# Design review: a minibinder against a Sphingomonadaceae toxin

The target was a toxin from Sphingomonadaceae, or possibly one domain of it.

Target sequence: MSGYRLSKAAADDLARIAEYTVETFGPAQALAYRDSLISTFEFLAENPRAARLRNELTPPVRMHPHKPHLIIYSVEDDAILIVRIRHGREDWISEASDE

Starting binder: QRLRDLEREMRDLAEDEFAEALERAERNGIDPAFTEILFAFFLAMARYRAKKQPRDPKESPEEHLKRFLKIADREFLEEIDQLARERRRRRRRR

Predicted starting complex, target first:
Amino acid sequence: MSGYRLSKAAADDLARIAEYTVETFGPAQALAYRDSLISTFEFLAENPRAARLRNELTPPVRMHPHKPHLIIYSVEDDAILIVRIRHGREDWISEASDE
Amino acid sequence: QRLRDLEREMRDLAEDEFAEALERAERNGIDPAFTEILFAFFLAMARYRAKKQPRDPKESPEEHLKRFLKIADREFLEEIDQLARERRRRRRRR
């Protein structure tokens, strides 16, 4: 079955995101965010090269923003692997440059 | 060591409560990753709802959480059924 998979680290990230989102914004907004996240994963699975490959990273990965998170994934044969789901591209960029 | 046994039993119980939803998702061709996302959010919802309602003094904390896991399981199953129907409708529309 083509599609997407979650790494163990991404599954842990997701569990943490689910708890935070429900606690902070309530059930209705958490489910809406869940649905938008799923739609983005499906889009990336259908368009695996939508984000450029970051060869400067080890291992090289692709990054797609999905506010407030950054989806980090790699392409495998006929599917994608979601490697991490991190908070905020700005947080990532700030930490890399100065924070 | 008793805490580790309880944690394992609670994890097994939570997996048991959602086992039918997971099996039904697989039978209907829903991707395991998709099902894992649903699992994470329905579990978070159950824990959230359990925290907002006072526990019946005659119930253990595990019995209290289990009531909300059962509600979440029904919602999970309903969503799995809806997704399965949506996929069949899309295939027929082609």
């Amino acid at each position: 079955m083509s599609g997407y998979r979650l790494s163990k680290a991404a599954a842990d990230d997701l569990a943490r995101i689910a708890e935070y989102t429900v606690e902070t914004f309530g059930p209705a907004q958490a489910l809406a965010y869940r649905d938008s996240l799923i739609s983005t994963f499906e889009f990336l699975a259908e368009n695996p090269r939508a984000a450029r490959l970051r060869n400067e990273l080890t291992p090289p990965v692709r990054m797609h923003p999905h506010k407030p998170h950054l989806i980090i994934y790699s392409v495998e044969d006929d599917a994608i692997l979601i490697v991490r789901i991190r908070h905020g591209r700005e947080d990532w960029i700030s930490e890399a440059s100065d924070e | 060591q008793r805490l580790r046994d309880l944690e394992r039993e609670m994890r097994d119980l939570a997996e048991d409560e959602f086992a039918e939803a997971l099996e039904r998702a697989e039978r209907n061709g829903i991707d395991p990753a998709f099902t894992e996302i649903l699992f994470a959010f329905f579990l978070a919802m159950a824990r959230y709802r359990a925290k907002k309602q006072p526990r019946d003094p005659k119930e253990s904390p595990e019995e209290h959480l289990k009531r909300f896991l059962k509600i979440a399981d029904r919602e999970f199953l309903e969503e799995i059924d809806q997704l399965a129907r949506e996929r069949r409708r899309r295939r027929r529309r082609r």

All structures and outcomes here reflect how a prediction model saw the interface, and none was measured in a laboratory.

## The middle of binder helix 2

F41D made the binder far less likely to bind, by the model. Binder F41 had rested against target A18, A30 and R34, and with aspartate there the model could not place the binder reliably. A short, charged side chain probably could not replace a large nonpolar ring on this surface. The starting binder remained the parent sequence.

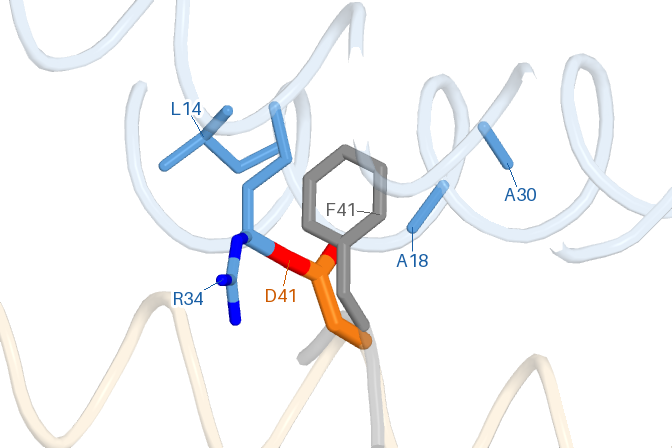
F41D is shown with the old side chain in gray, the new one in orange, and target L14, A18, A30 and R34 in blue. These views use one predicted model apiece and draw its polar contacts as dashes; the description keeps to bonds found in a majority of the models.

F42H came out ahead in the prediction and became the parent sequence. Both phenylalanine and histidine only grazed target R34, while binder A44 lost its contact with target E19. A more polar ring may suit this peripheral position, but the contacts did not explain the gain.

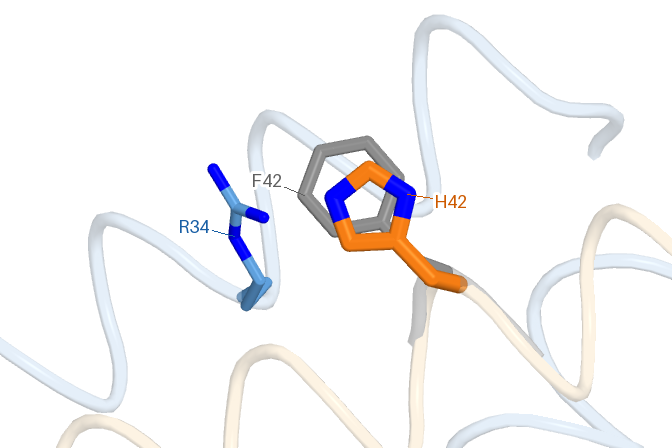
F42H is shown beside target R34.

## Along helix 2 and across to helix 3

F34Y/E79G fell far behind the parent sequence in silico and was dropped. Tyrosine kept the contact between binder position 34, in helix 2, and target I38. Glycine removed the salt bridge from binder E79, in helix 3, to target R34, and may also have loosened that helix. This design alone could not separate the two mutations.

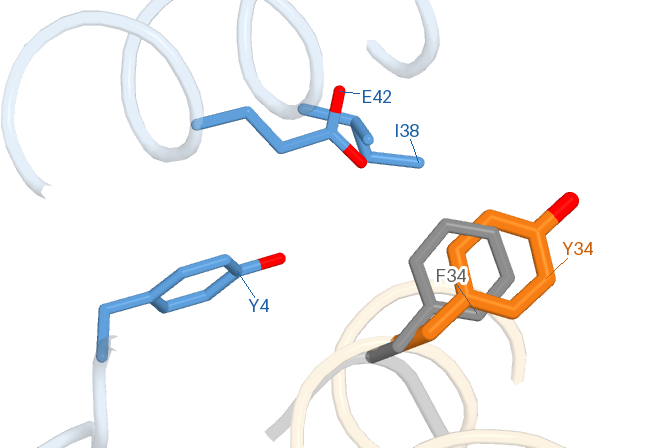
F34Y is shown with target Y4, I38 and E42.

A33F left the prediction about level and was not kept. Near the start of helix 2, binder A33 had touched target Y4 and R5. Phenylalanine also reached target L6, F41 and I82, while binder F34 replaced binder I37 against target Y4. There was room for a ring, but filling it brought no clear advantage.

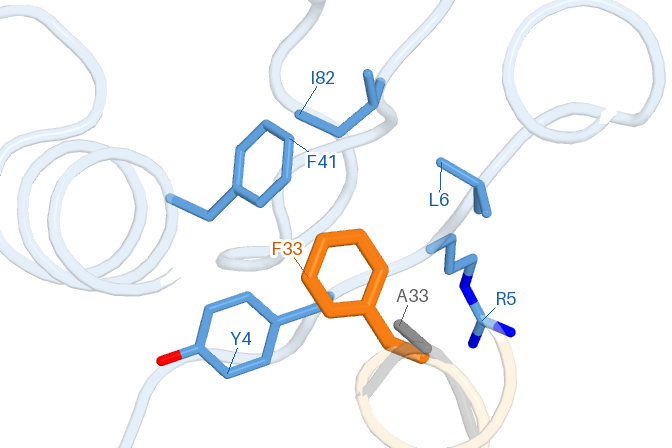
A33F is shown among target Y4, R5, L6, F41 and I82.

F34Y alone performed much like the parent sequence and was set aside. Either ring lay against target I38, so the added hydroxyl seemed tolerable. This pointed to E79G as the likely cause of the earlier double mutant's large setback.

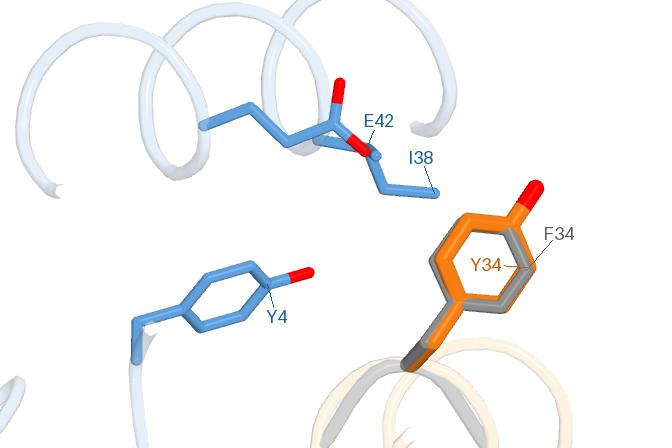
F34Y is shown near target Y4, I38 and E42.

M45I/K52H also tied in the prediction, leaving the parent sequence unchanged. At binder position 45, isoleucine kept methionine's contacts with target V22 and P27 and added L31, consistent with a patch that accepts either hydrophobic shape. Farther along helix 2, binder K52 had no lasting partner, and histidine only brushed target E23.

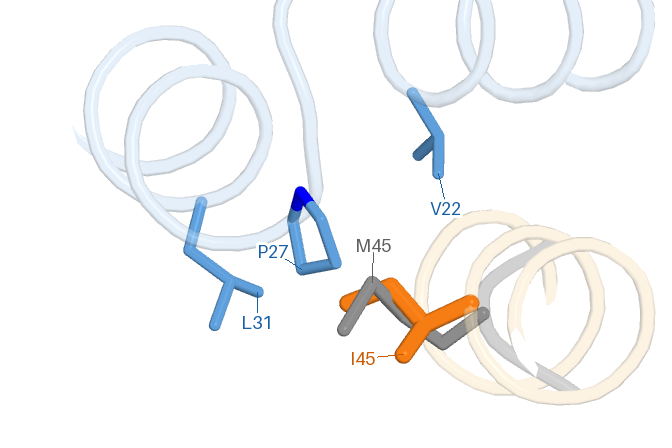
M45I is shown with target V22, P27 and L31.

L38G/A44N underperformed in silico and was discarded. Binder L38 had leaned on target R34, which glycine scarcely reached. Binder A44 had met target A18 and V22, whereas asparagine met A18 and E19. Lost nonpolar packing could have mattered, and both new residues favor helices less than those they replaced, but neither mutation was tested alone.

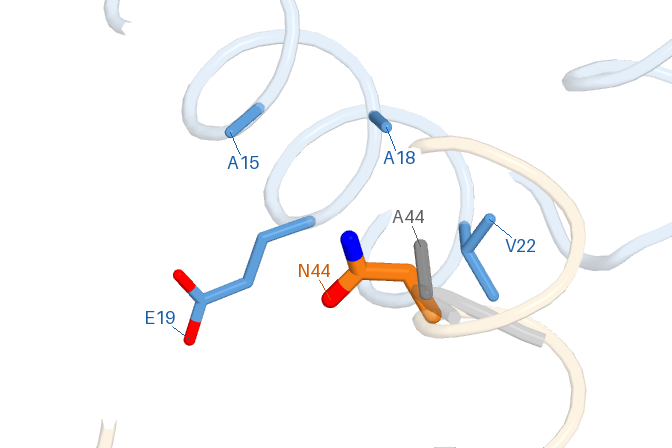
A44N is shown with target A15, A18, E19 and V22.

With F41P, the design came out far behind and was rejected. Proline still touched target A18 and R34 and exchanged target A30 for L31. Nearby, binder E36 lost target L6 and A11, and binder A40 lost target L14. Proline lacks both the aromatic ring and the backbone hydrogen that a helix needs, so it probably distorted helix 2. A new backbone hydrogen bond from binder L38 to target R34 did not compensate.

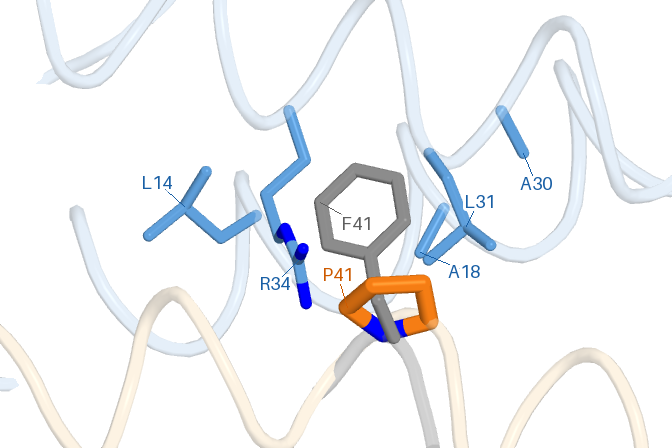
F41P is shown with target L14, A18, A30, L31 and R34.

## The charged edges

E7K made no appreciable difference to the prediction and was not carried forward. Binder E7, in helix 1, had formed a salt bridge with target R16, which lysine hardly touched. That pair seemed dispensable, perhaps because a flexible side chain at the edge can turn toward water to escape a like charge.

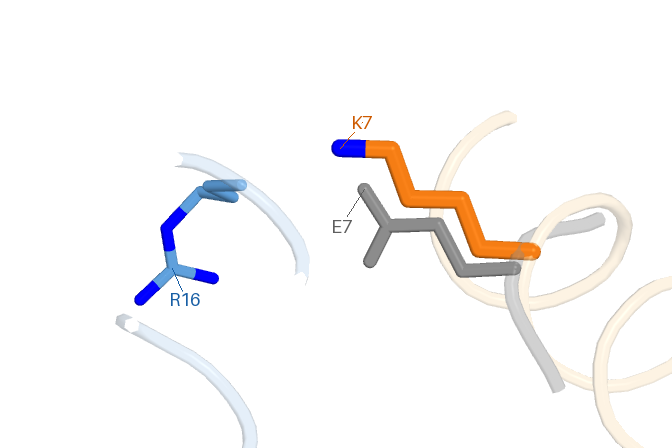
E7K is shown next to target R16.

By the model, A33R was much less likely to bind, so the parent sequence stood. Where alanine had touched target Y4 and R5, arginine lay against R5 and L6, bringing its positive charge close to that of target R5. Binder I37 lost target Y4, and binder E36 lost target L6 and A11. Since bulky phenylalanine had been tolerated here, repulsion was a likelier cause than size.

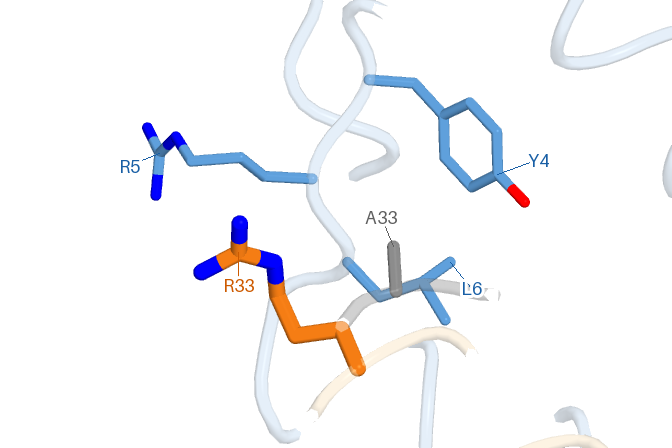
A33R is shown with target Y4, R5 and L6.

K51A finished about even with the parent sequence and was not adopted. Binder K51, late in helix 2, had formed salt bridges with target E19 and E23, while alanine made no persistent contact. Exposed ion pairs often contribute little because water competes for both charges, which may explain the tolerance.

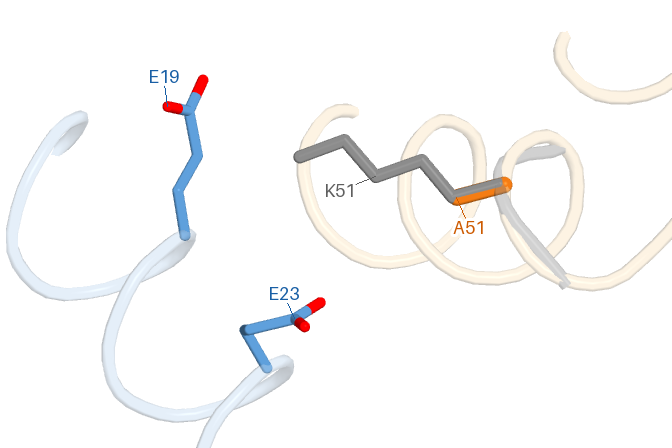
K51A is shown with target E19 and E23.

## The nonpolar face of helix 2 and its surroundings

F34L/F41W outperformed the parent sequence in silico and replaced it, with both mutations joining F42H. Leucine preserved the contact with target I38. Tryptophan kept the phenylalanine's contacts with target A18, A30 and R34, extended to target L14, I17 and L31, and formed a hydrogen bond to the backbone of target A30. Binder I37 and A40 meanwhile ceased to pack against target L14. The larger ring and its NH donor offered a plausible explanation, although the gain could be assigned only to the pair.

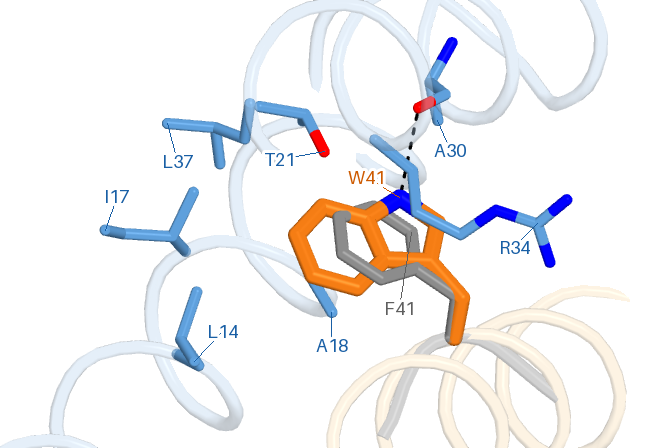
F41W is shown among target L14, I17, A18, T21, A30, R34 and L37.

R49Y neither gained nor lost ground against the new parent sequence and was left out. Binder R49, in helix 2, had no stable target contact, while tyrosine settled against target P27. Aromatic rings often pack well on proline, but this added contact gave no evident benefit.

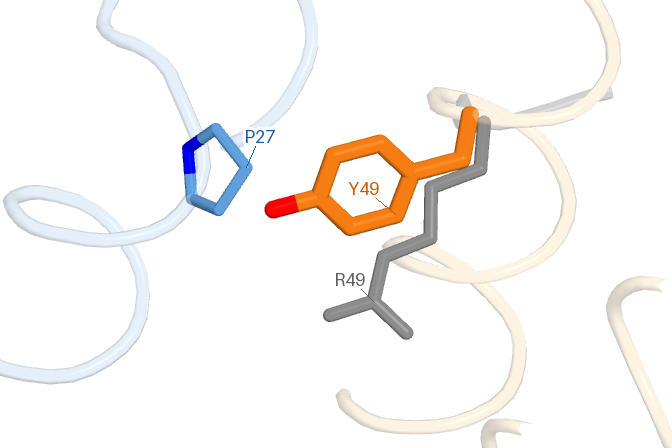
R49Y is shown beside target P27.

The model rated A40I about as likely to bind as the parent sequence, which was retained. Binder A40 had only skimmed target L14, A15 and A18, whereas isoleucine pressed against target A11, L14 and A15. Elsewhere, binder A33, E36 and R47 lost packing with target L6, A11 and E19, respectively. The larger side chain may simply have redistributed contact along the helix.

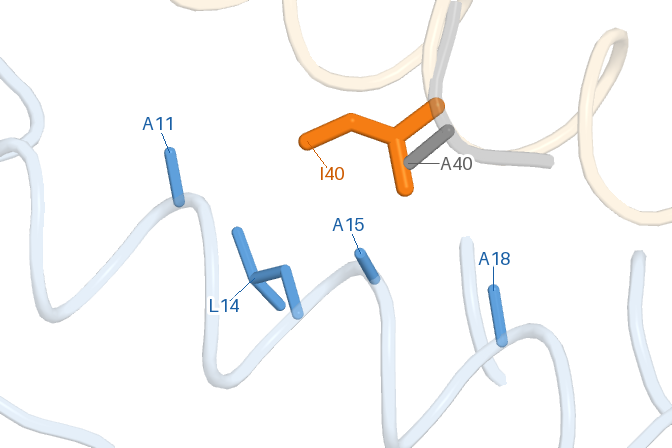
A40I is shown with target A11, L14, A15 and A18.

M45I/E79D produced another draw in silico and was not kept. Isoleucine touched target V22, P27 and L31, as methionine did in this parent sequence. Aspartate, though shorter than glutamate, maintained the salt bridge to target R34. Together with the design containing E79G, this suggested that an acidic group at binder position 79 mattered more than its exact reach.

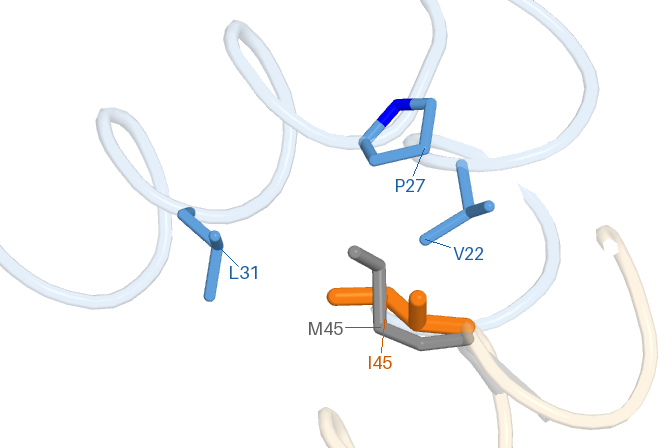
M45I is shown against target V22, P27 and L31.

E9L left the predicted outcome essentially unchanged and was not retained. Neither glutamate nor leucine at this helix 1 position made sustained contact with the target, consistent with a site outside the interface.

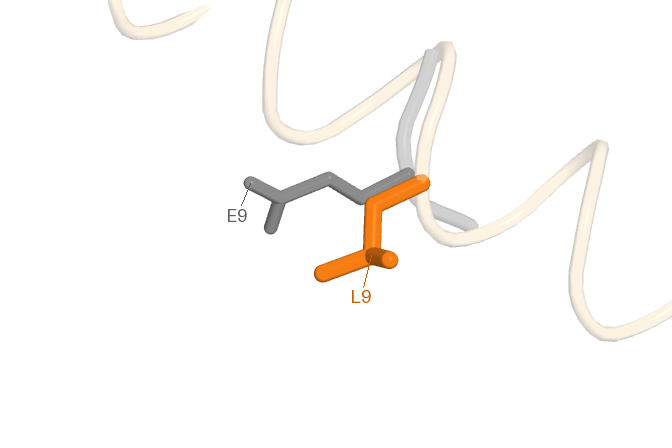
E9L is shown with no target residue near enough to draw.

## The whole interface

The best design overall carried F34L/F41W/F42H and came out ahead of the starting binder, with a confidently predicted interface.

Final binder: QRLRDLEREMRDLAEDEFAEALERAERNGIDPALTEILFAWHLAMARYRAKKQPRDPKESPEEHLKRFLKIADREFLEEIDQLARERRRRRRRR

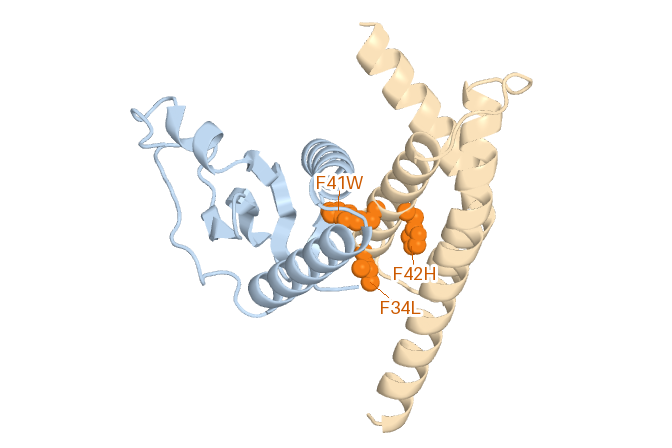
The final complex is shown with the target in pale blue, the binder in pale orange, and the side chains changed by F34L/F41W/F42H as orange spheres.

The predictions favored an intact helix 2 presenting a nonpolar face, centered on a large aromatic residue at binder position 41. Tryptophan, introduced together with leucine at 34, did best there, spanning target L14, I17, A18, A30, L31 and R34. Binder I37, L38, A44, M45 and Y48 extended that face, although I37 and Y48 were never varied. Position 34 accepted leucine or an aromatic ring, and position 45 accepted methionine or isoleucine. Histidine was preferred to phenylalanine at 42 for reasons that remained unclear.

Among the charges, the predictions appeared to favor glutamate or aspartate at binder position 79, opposite target R34, while the salt bridges from binder E7 and K51 were individually expendable. Extra packing at binder positions 33, 40 and 49 brought no clear gain. The changes to avoid, by the model, were aspartate or proline at 41, arginine at 33 beside target R5, the L38G/A44N combination and, most likely, removal of the acidic side chain at 79.